# Mutating a nanobody against Na(+)-translocating NADH-quinone reductase subunit B

Our target is subunit B of the Na(+)-translocating NADH-quinone reductase, or possibly just one domain of it.

Target sequence: MGIDFTNLQHHQPIQKVVIHSLDMALYQVSVVINNIEYYVKDPRGEILKAISPLHIQKLFDDIAYHAMVLRHSSAYDEMCGQPTRQQDNTLEVPYGKNGYY

The site spans helices and loops, with both hydrophobic and charged side chains. Against it we have a nanobody of 121 residues.

Starting sequence: QVQLVESGGGLVQAGGSLRLSCAASGFDDYVWRMEWYRQAPGKEREGSVARTADGHGTRYADSVKGRFTISRDNAKNTVYLQMNSLKPEDTAVYYCNVLSISSRAGIEEYWGQGTQVTVSA

Structure prediction before any mutation:
């Protein structure tokens, strides 16, 4: 699911901001709103990307959120046979200053 | 090619006023946050002195609240900093900063070359 960056102001305070660490210094960001996770899109409808988590942090300086975390998935996410819900290959750590769990 | 050009700096007596401009050109991207930073001689660059984000209003450092006003002309991709009641401690190089979003490069940050503001006692 996706959400345009320009619409985030209508969903403050955001429950959680999730920075996704991908291969080759590529980062994406999702937000949790009403327990649903949305990938943030640029104004042209493409998934927003960054070369640094600091750029994502700076992007959210004017948007209220309760938590910001850095997440990356293990290589084993490619296995077939989907469980109904799974987080054993996902690591999240608090990111930024003054963040709480 | 993206360029940020600051102007409006100069020498002014304490209590005076200046208006800084930062014109952004070469963008086809969405420019959603424009900021001013400053660096006084011999000191580290301060955090954001004033900023404006599309749809999110304005923010100011405590040291300039009530004296400085940031505004933005989206049609010209230009941000202004109106500086009133200037004090000698406002002496610094003022830098424009732009955060933009493009489909090709994603989130990008750009800095201007700076404009000198000098406030004499």
């Amino acid at each position: 699911m996706g959400i345009d960056f320009t619409n985030l102001q209508h969903h403050q305070p955001i429950q959680k901001v999730v920075i996704h660490s991908l291969d080759m210094a590529l980062y994406q960001v999702s937000v949790v709103i009403n327990n649903i996770e949305y990938y943030v899109k640029d104004p042209r409808g493409e998934i927003l990307k960054a070369i640094s988590p600091l750029h994502i942090q700076k992007l959210f300086d004017d948007i209220a959120y309760h938590a910001m975390v850095l997440r990356h998935s293990s290589a084993y996410d490619e296995m077939c046979g989907q469980p109904t819900r799974q987080q054993d290959n996902t690591l999240e750590v608090p990111y930024g200053k003054n963040g709480y769990y | 090619q993206v360029q940020l050009v600051e102007s409006g700096g100069g020498l002014v007596q304490a209590g005076g006023s200046l208006r800084l401009s930062c014109a952004a050109s070469g963008f086809d991207d969405y420019v959603w946050r424009m900021e001013w930073y400053r660096q006084a001689p011999g000191k580290e660059r301060e955090g954001s002195v004033a900023r404006t984000a599309d749809g999110h209003g304005t923010r100011y450092a405590d040291s300039v609240k009530g004296r400085f006003t940031i505004s933005r002309d989206n049609a010209k991709n230009t941000v202004y900093l109106q500086m009133n009641s200037l004090k000698p401690e406002d002496t610094a190089v003022y830098y424009c900063n732009v955060l933009s979003i493009s489909s090709r490069a994603g989130i990008e940050e750009y800095w201007g070359q700076g404009t000198q503001v000098t406030v004499s006692a």

Numbering runs sequentially along each chain, without an antibody scheme. All structures and binding changes here are computed, and no measurement confirms them. Each candidate carries mutations in the nanobody and is compared with the parent sequence, the best design so far.

## L99V/I101K

L99V/I101K is predicted to weaken binding greatly. In the parent's CDR3, L99 rests on target K58 and L59, and I101 on target F5, D42, L48 and L59. The candidate finds no reliable pose, perhaps because lysine brings charge to a largely hydrophobic patch.

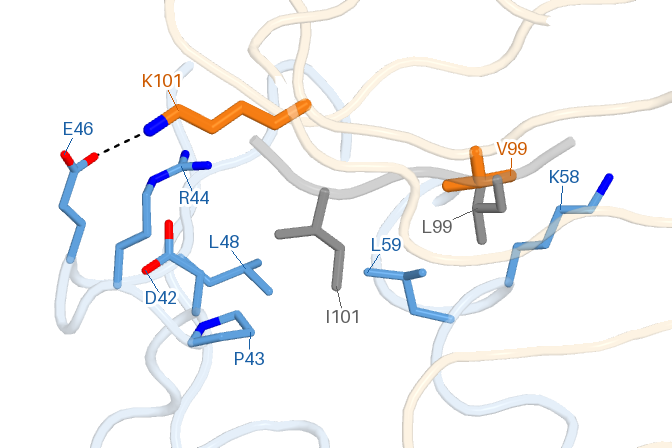
I101K and L99V near target L48, K58 and L59, with old side chains gray, new ones orange and target residues blue. Dashes in these pictures mark polar contacts in a single prediction; the description keeps to bonds found in a majority of the models.

## I101W/I107W

With I101W/I107W, predicted binding goes far down. The parent's I107, also in CDR3, lies against target L48, A50, H55, I56 and L59, and pairs its backbone with target K49. The model cannot place this candidate convincingly, so two tryptophans may be too bulky.

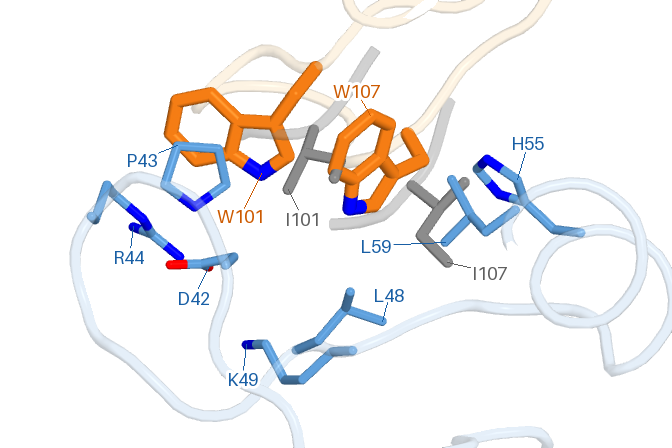
I107W and I101W near target L48, K49, H55 and L59.

## I101F/S103H

We turn to I101F/S103H, and the predicted call is little change. F101 keeps target D42 and L48 and adds P43, but leaves F5 and L59. Position 103 trades contact with target R44 for a hydrogen bond to E46. Gains may offset losses, and the parent stays.

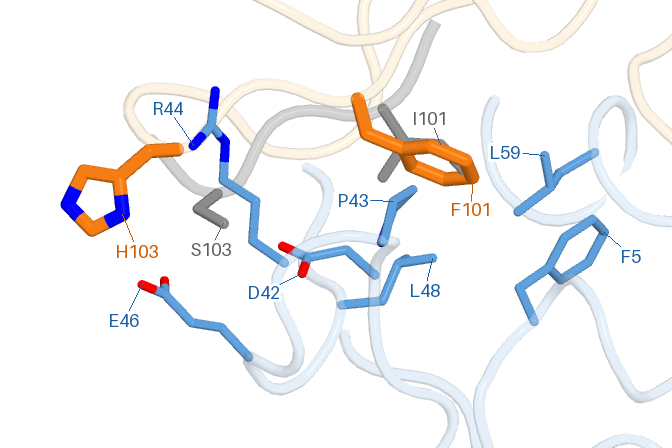
I101F and S103H near target F5, P43, E46 and L48.

## S102P/E109D

S102P/E109D has essentially no effect on predicted binding. Position 102 only grazes the target either way. Although the pose shifts, the shorter D109 keeps the salt bridge to target K58 and adds hydrogen bonds to H55, suggesting that either acid can serve. We keep the parent.

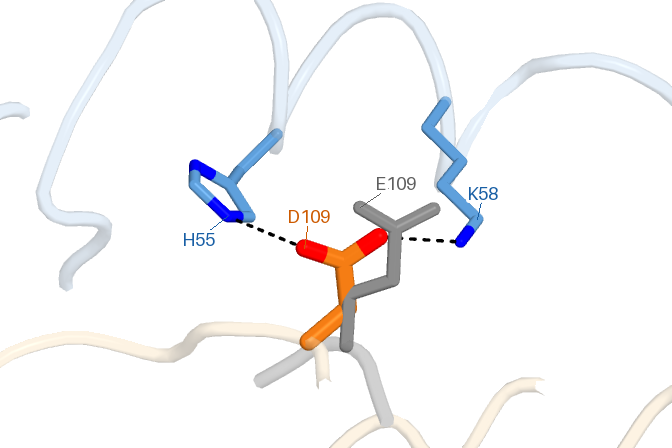
E109D beside target H55 and K58.

## A53S/A105G

With A53S/A105G, predicted binding goes up. In CDR2, A53 simply leans on target D62, whereas serine's hydroxyl hydrogen-bonds to it. In CDR3, G105 turns a glancing contact with target K49 into a backbone-to-backbone hydrogen bond. Either could explain the gain, and both enter the parent sequence.

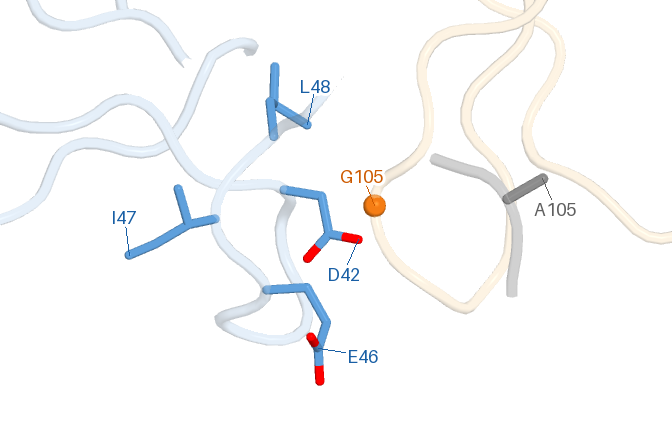
A105G near target D42, E46, I47 and L48, with the old binder laid onto the new pose.

## Y30R/S53T/S103N/G105S

For Y30R/S53T/S103N/G105S, the prediction is much reduced binding. T53 still bonds to target D62, and N103 settles against R44. But position 30 in CDR1 leaves target F5, and S105 loses the backbone bond to K49. Those losses are the likelier causes.

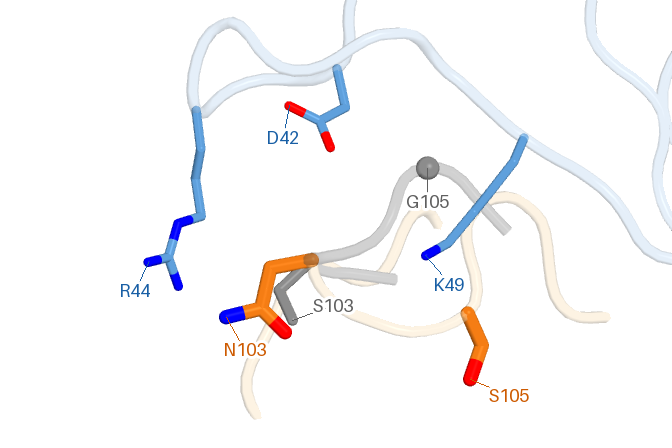
G105S and S103N near target D42, R44 and K49, with the old binder laid onto the new pose.

## Y30I/R51K/S103P/R104G

Y30I/R51K/S103P/R104G is predicted to improve binding. Position 30 moves from target F5 onto D42, P43 and R44, while K51 keeps the salt bridge to target D62 but loses D61. P103 remains peripheral, and G104 retains the bond to target K49, which needs only backbone. Better packing along the target loop may be responsible, and all four carry forward.

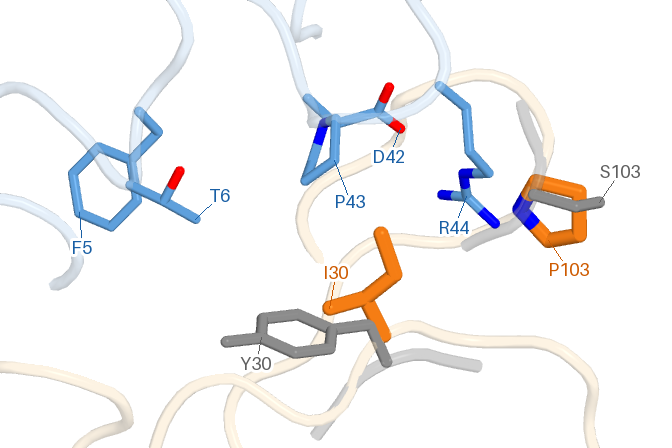
Y30I and S103P near target F5, D42, P43 and R44.

## S100V/S102T

With S100V/S102T, predicted binding goes down. Position 100 has no lasting target contact before or after, and T102 preserves a backbone bond to target R44. Nanobody I107 slips off target A50, but the contacts offer little explanation.

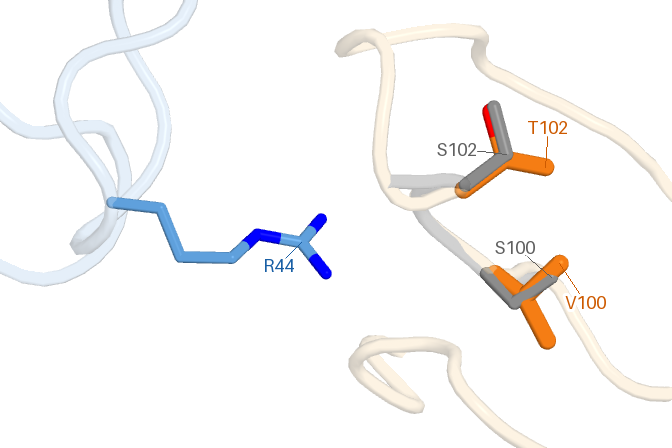
S102T and S100V with target R44.

## D28Y/E109W

The predicted call on D28Y/E109W is a large reduction in binding. Position 28 in CDR1 gives up a faint contact with target R44. W109 lies against target H55 and K58 but cannot replace glutamate's salt bridge to that lysine, probably the greater cost.

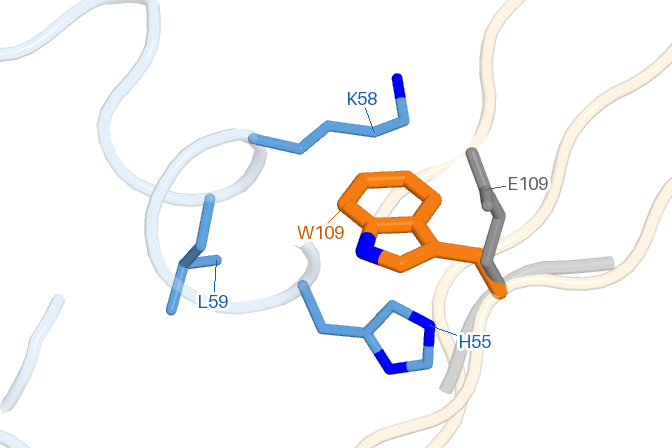
E109W beside target H55, K58 and L59.

## D28N/D54P/G106L

D28N/D54P/G106L improves predicted binding. N28 still just brushes target R44, and P54 in CDR2 newly brushes Q9. Where G106 hardly reached target K49, leucine packs against K49 and A50. That hydrophobic contact is a plausible source of the gain, and all three join the parent sequence.

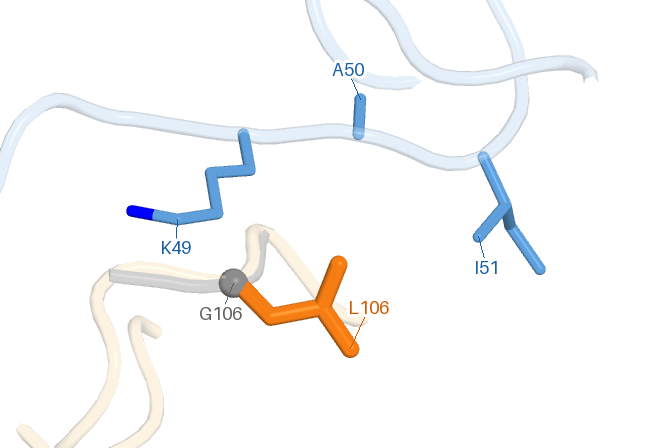
G106L beside target K49, A50 and I51.

## I101T/G105S/I107A

With I101T/G105S/I107A, predicted binding falls steeply. The parent's isoleucines cover target F5, L48, H55 and I56, and G105 pairs with the backbone of K49. No trustworthy pose emerges, perhaps because threonine and alanine offer too little hydrophobic surface.

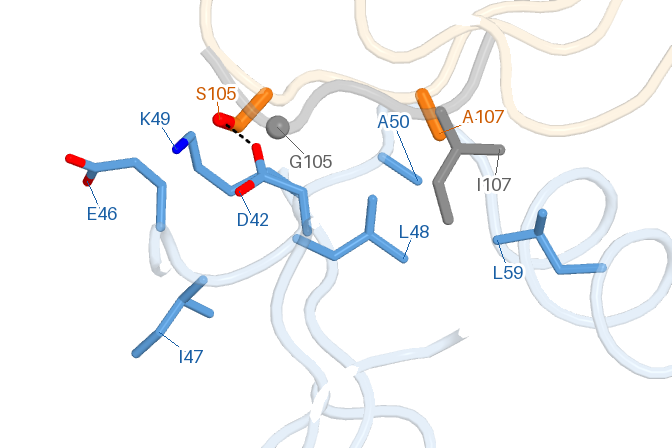
I107A and G105S near target L48, K49, A50 and L59.

## G104Y/G105Y/I107Q

For G104Y/G105Y/I107Q, we get a prediction of far weaker binding. All three parent residues bond to target K49 through their backbones, and the candidate has no dependable pose. Tyrosines may crowd this close approach, and polar glutamine may suit target L48 and I56 poorly.

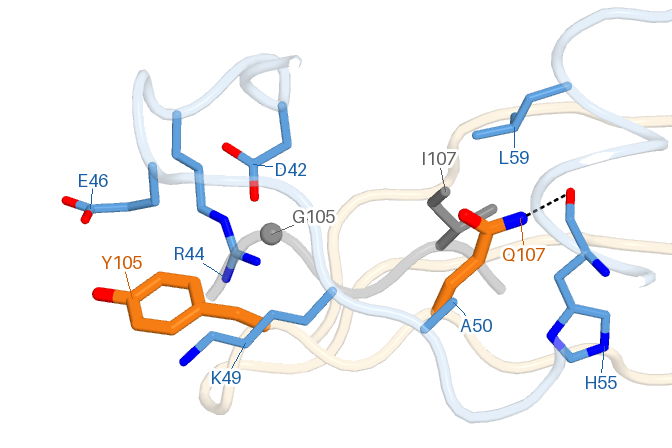
I107Q and G105Y near target K49, A50, H55 and L59.

## D29F/S100V

D29F/S100V is predicted to strengthen binding, though neither position holds a target contact before or after. Elsewhere, nanobody R33 gains packing on target D61 and D62, and nanobody R59 a salt bridge to D61, while I30 leaves target P43 and R44. The effect looks indirect, and since S100V also appeared in a losing candidate, we cannot call it helpful alone. Both mutations carry forward.

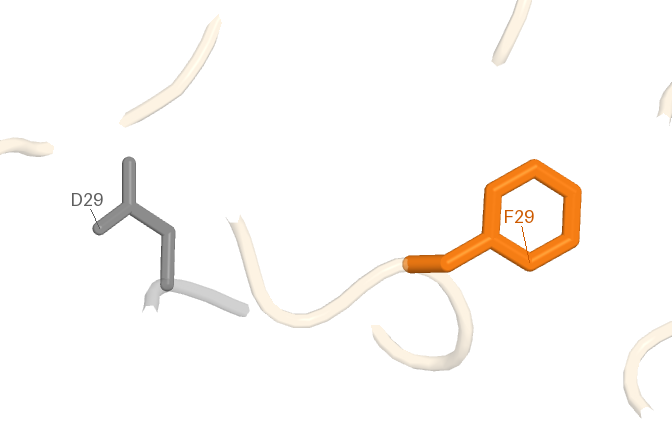
D29F, with the old binder laid onto the new pose and no target residue close enough to draw.

## S102N/I107L/E109T

With S102N/I107L/E109T, predicted binding drops sharply. N102 loses a marginal contact with target D42, and L107 keeps most of isoleucine's partners. Neutral T109 touches target K58 without a salt bridge, and the pose shifts, bringing nanobody R33 near that same positive charge. Again, the missing acid is a likely culprit.

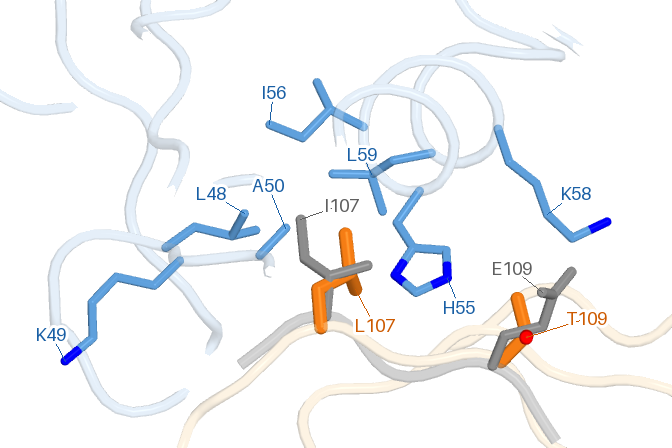
I107L and E109T near target L48, H55, K58 and L59.

## I101G/P103V

The predicted call on I101G/P103V is much weaker binding. Position 103 stays clear of the target, while G101 abandons target F5, L48 and L59. Nanobody V31 and W32 move onto F5, but apparently cannot stand in for the isoleucine.

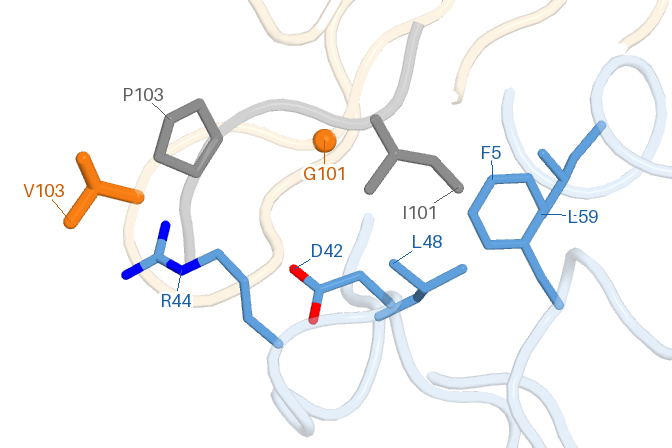
I101G and P103V near target F5, L48 and L59.

## S53V/I101L

S53V/I101L greatly weakens predicted binding. Valine touches target D62 but has no hydroxyl to bond with it. In a shifted pose, L101 leaves target F5, L48 and L59 for D42 and R44. Shape may matter as well as hydrophobicity, though we cannot separate the two mutations.

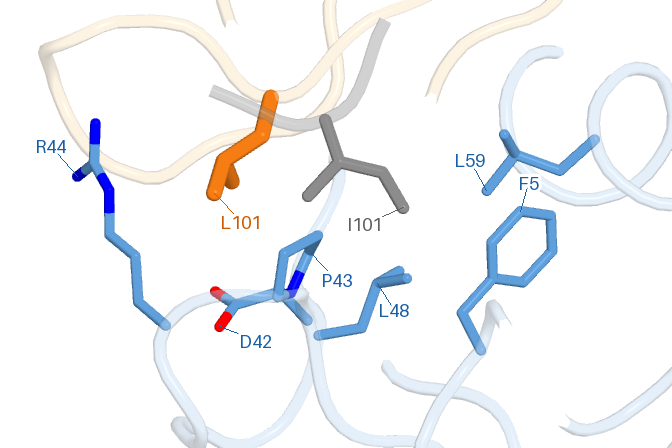
I101L near target F5, D42, R44, L48 and L59.

## K51N/L99Y/I107Q

With K51N/L99Y/I107Q, predicted binding goes far down. The mutations remove the charge that pairs with target D61, enlarge the leucine lying on H55, K58 and L59, and put a polar group by L48. Any could contribute, and no credible pose is available to tell us.

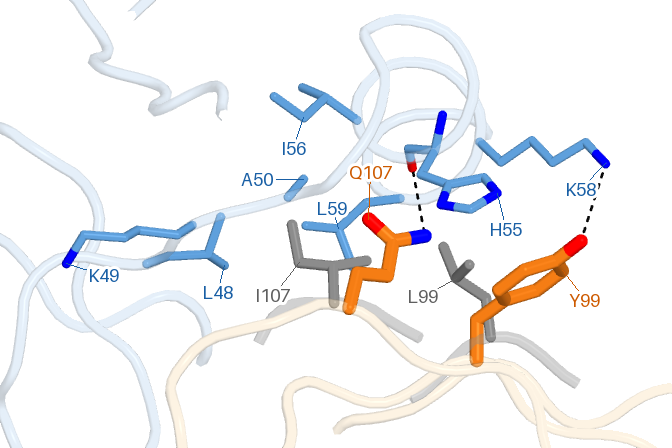
I107Q and L99Y near target L48, H55, K58 and L59.

## P103S/G104S/G105A/L106Q

For P103S/G104S/G105A/L106Q, the prediction is about the same binding. S103 skims the target, and Q106 loosens leucine's contact with target K49. S104 and A105 keep their backbone bonds to K49, and A105 packs on target D42, E46 and L48. Small side chains can evidently fit here, but the parent stays.

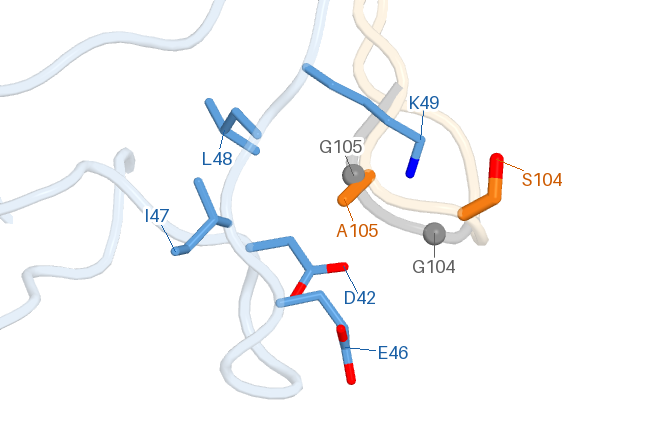
G105A and G104S near target D42, E46, L48 and K49.

## N28D/K51R/G104S/L106F

N28D/K51R/G104S/L106F is predicted to weaken binding greatly. Position 28 remains off the target, R51 adds a salt bridge to target D62, and S104 keeps its bond to K49. F106 extends to target L26, A50 and I51. Nanobody R33 and R59 lose contacts with target D61, yet the contacts do not explain so large a drop.

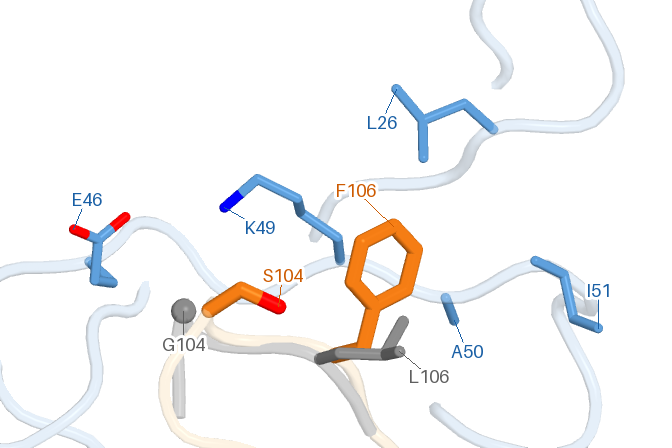
L106F and G104S near target L26, K49, A50 and I51.

## What this target wants

The best design is the D29F/S100V candidate, which also inherits D28N/Y30I/R51K/A53S/D54P/S103P/R104G/A105G/G106L. It is predicted to bind far better than the start, with a confidently modelled interface.

Final sequence: QVQLVESGGGLVQAGGSLRLSCAASGFNFIVWRMEWYRQAPGKEREGSVAKTSPGHGTRYADSVKGRFTISRDNAKNTVYLQMNSLKPEDTAVYYCNVLVISPGGLIEEYWGQGTQVTVSA

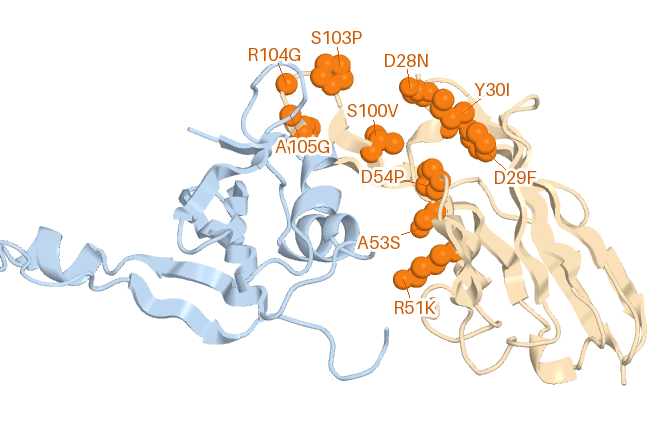
The final complex, with the target pale blue, the binder pale orange and side chains that differ from the start as orange spheres.

No mutation is tested alone, so our lessons are inferences. The predictions favor a hydrophobic CDR3, with L99, I101 and I107 covering target F5, L48, H55 and L59. They favor small residues at 104 and 105, whose backbones join that of I107 in bonding to target K49, with leucine at 106 alongside.

Around that core, they favor complementary polar groups. An acid at 109 pairs with target K58, which also bonds to nanobody Y37 and N97. Nanobody R33, K51 and R59 meet the acidic target D61 and D62, helped by the hydroxyl of S53.

The predictions argue against losing the acid at 109, or putting polar, tiny or tryptophan side chains at 101 and 107. Even leucine at those two positions appears only in much poorer candidates, though phenylalanine at 101 is tolerated in one combination. And extra contacts alone do not guarantee better predicted binding.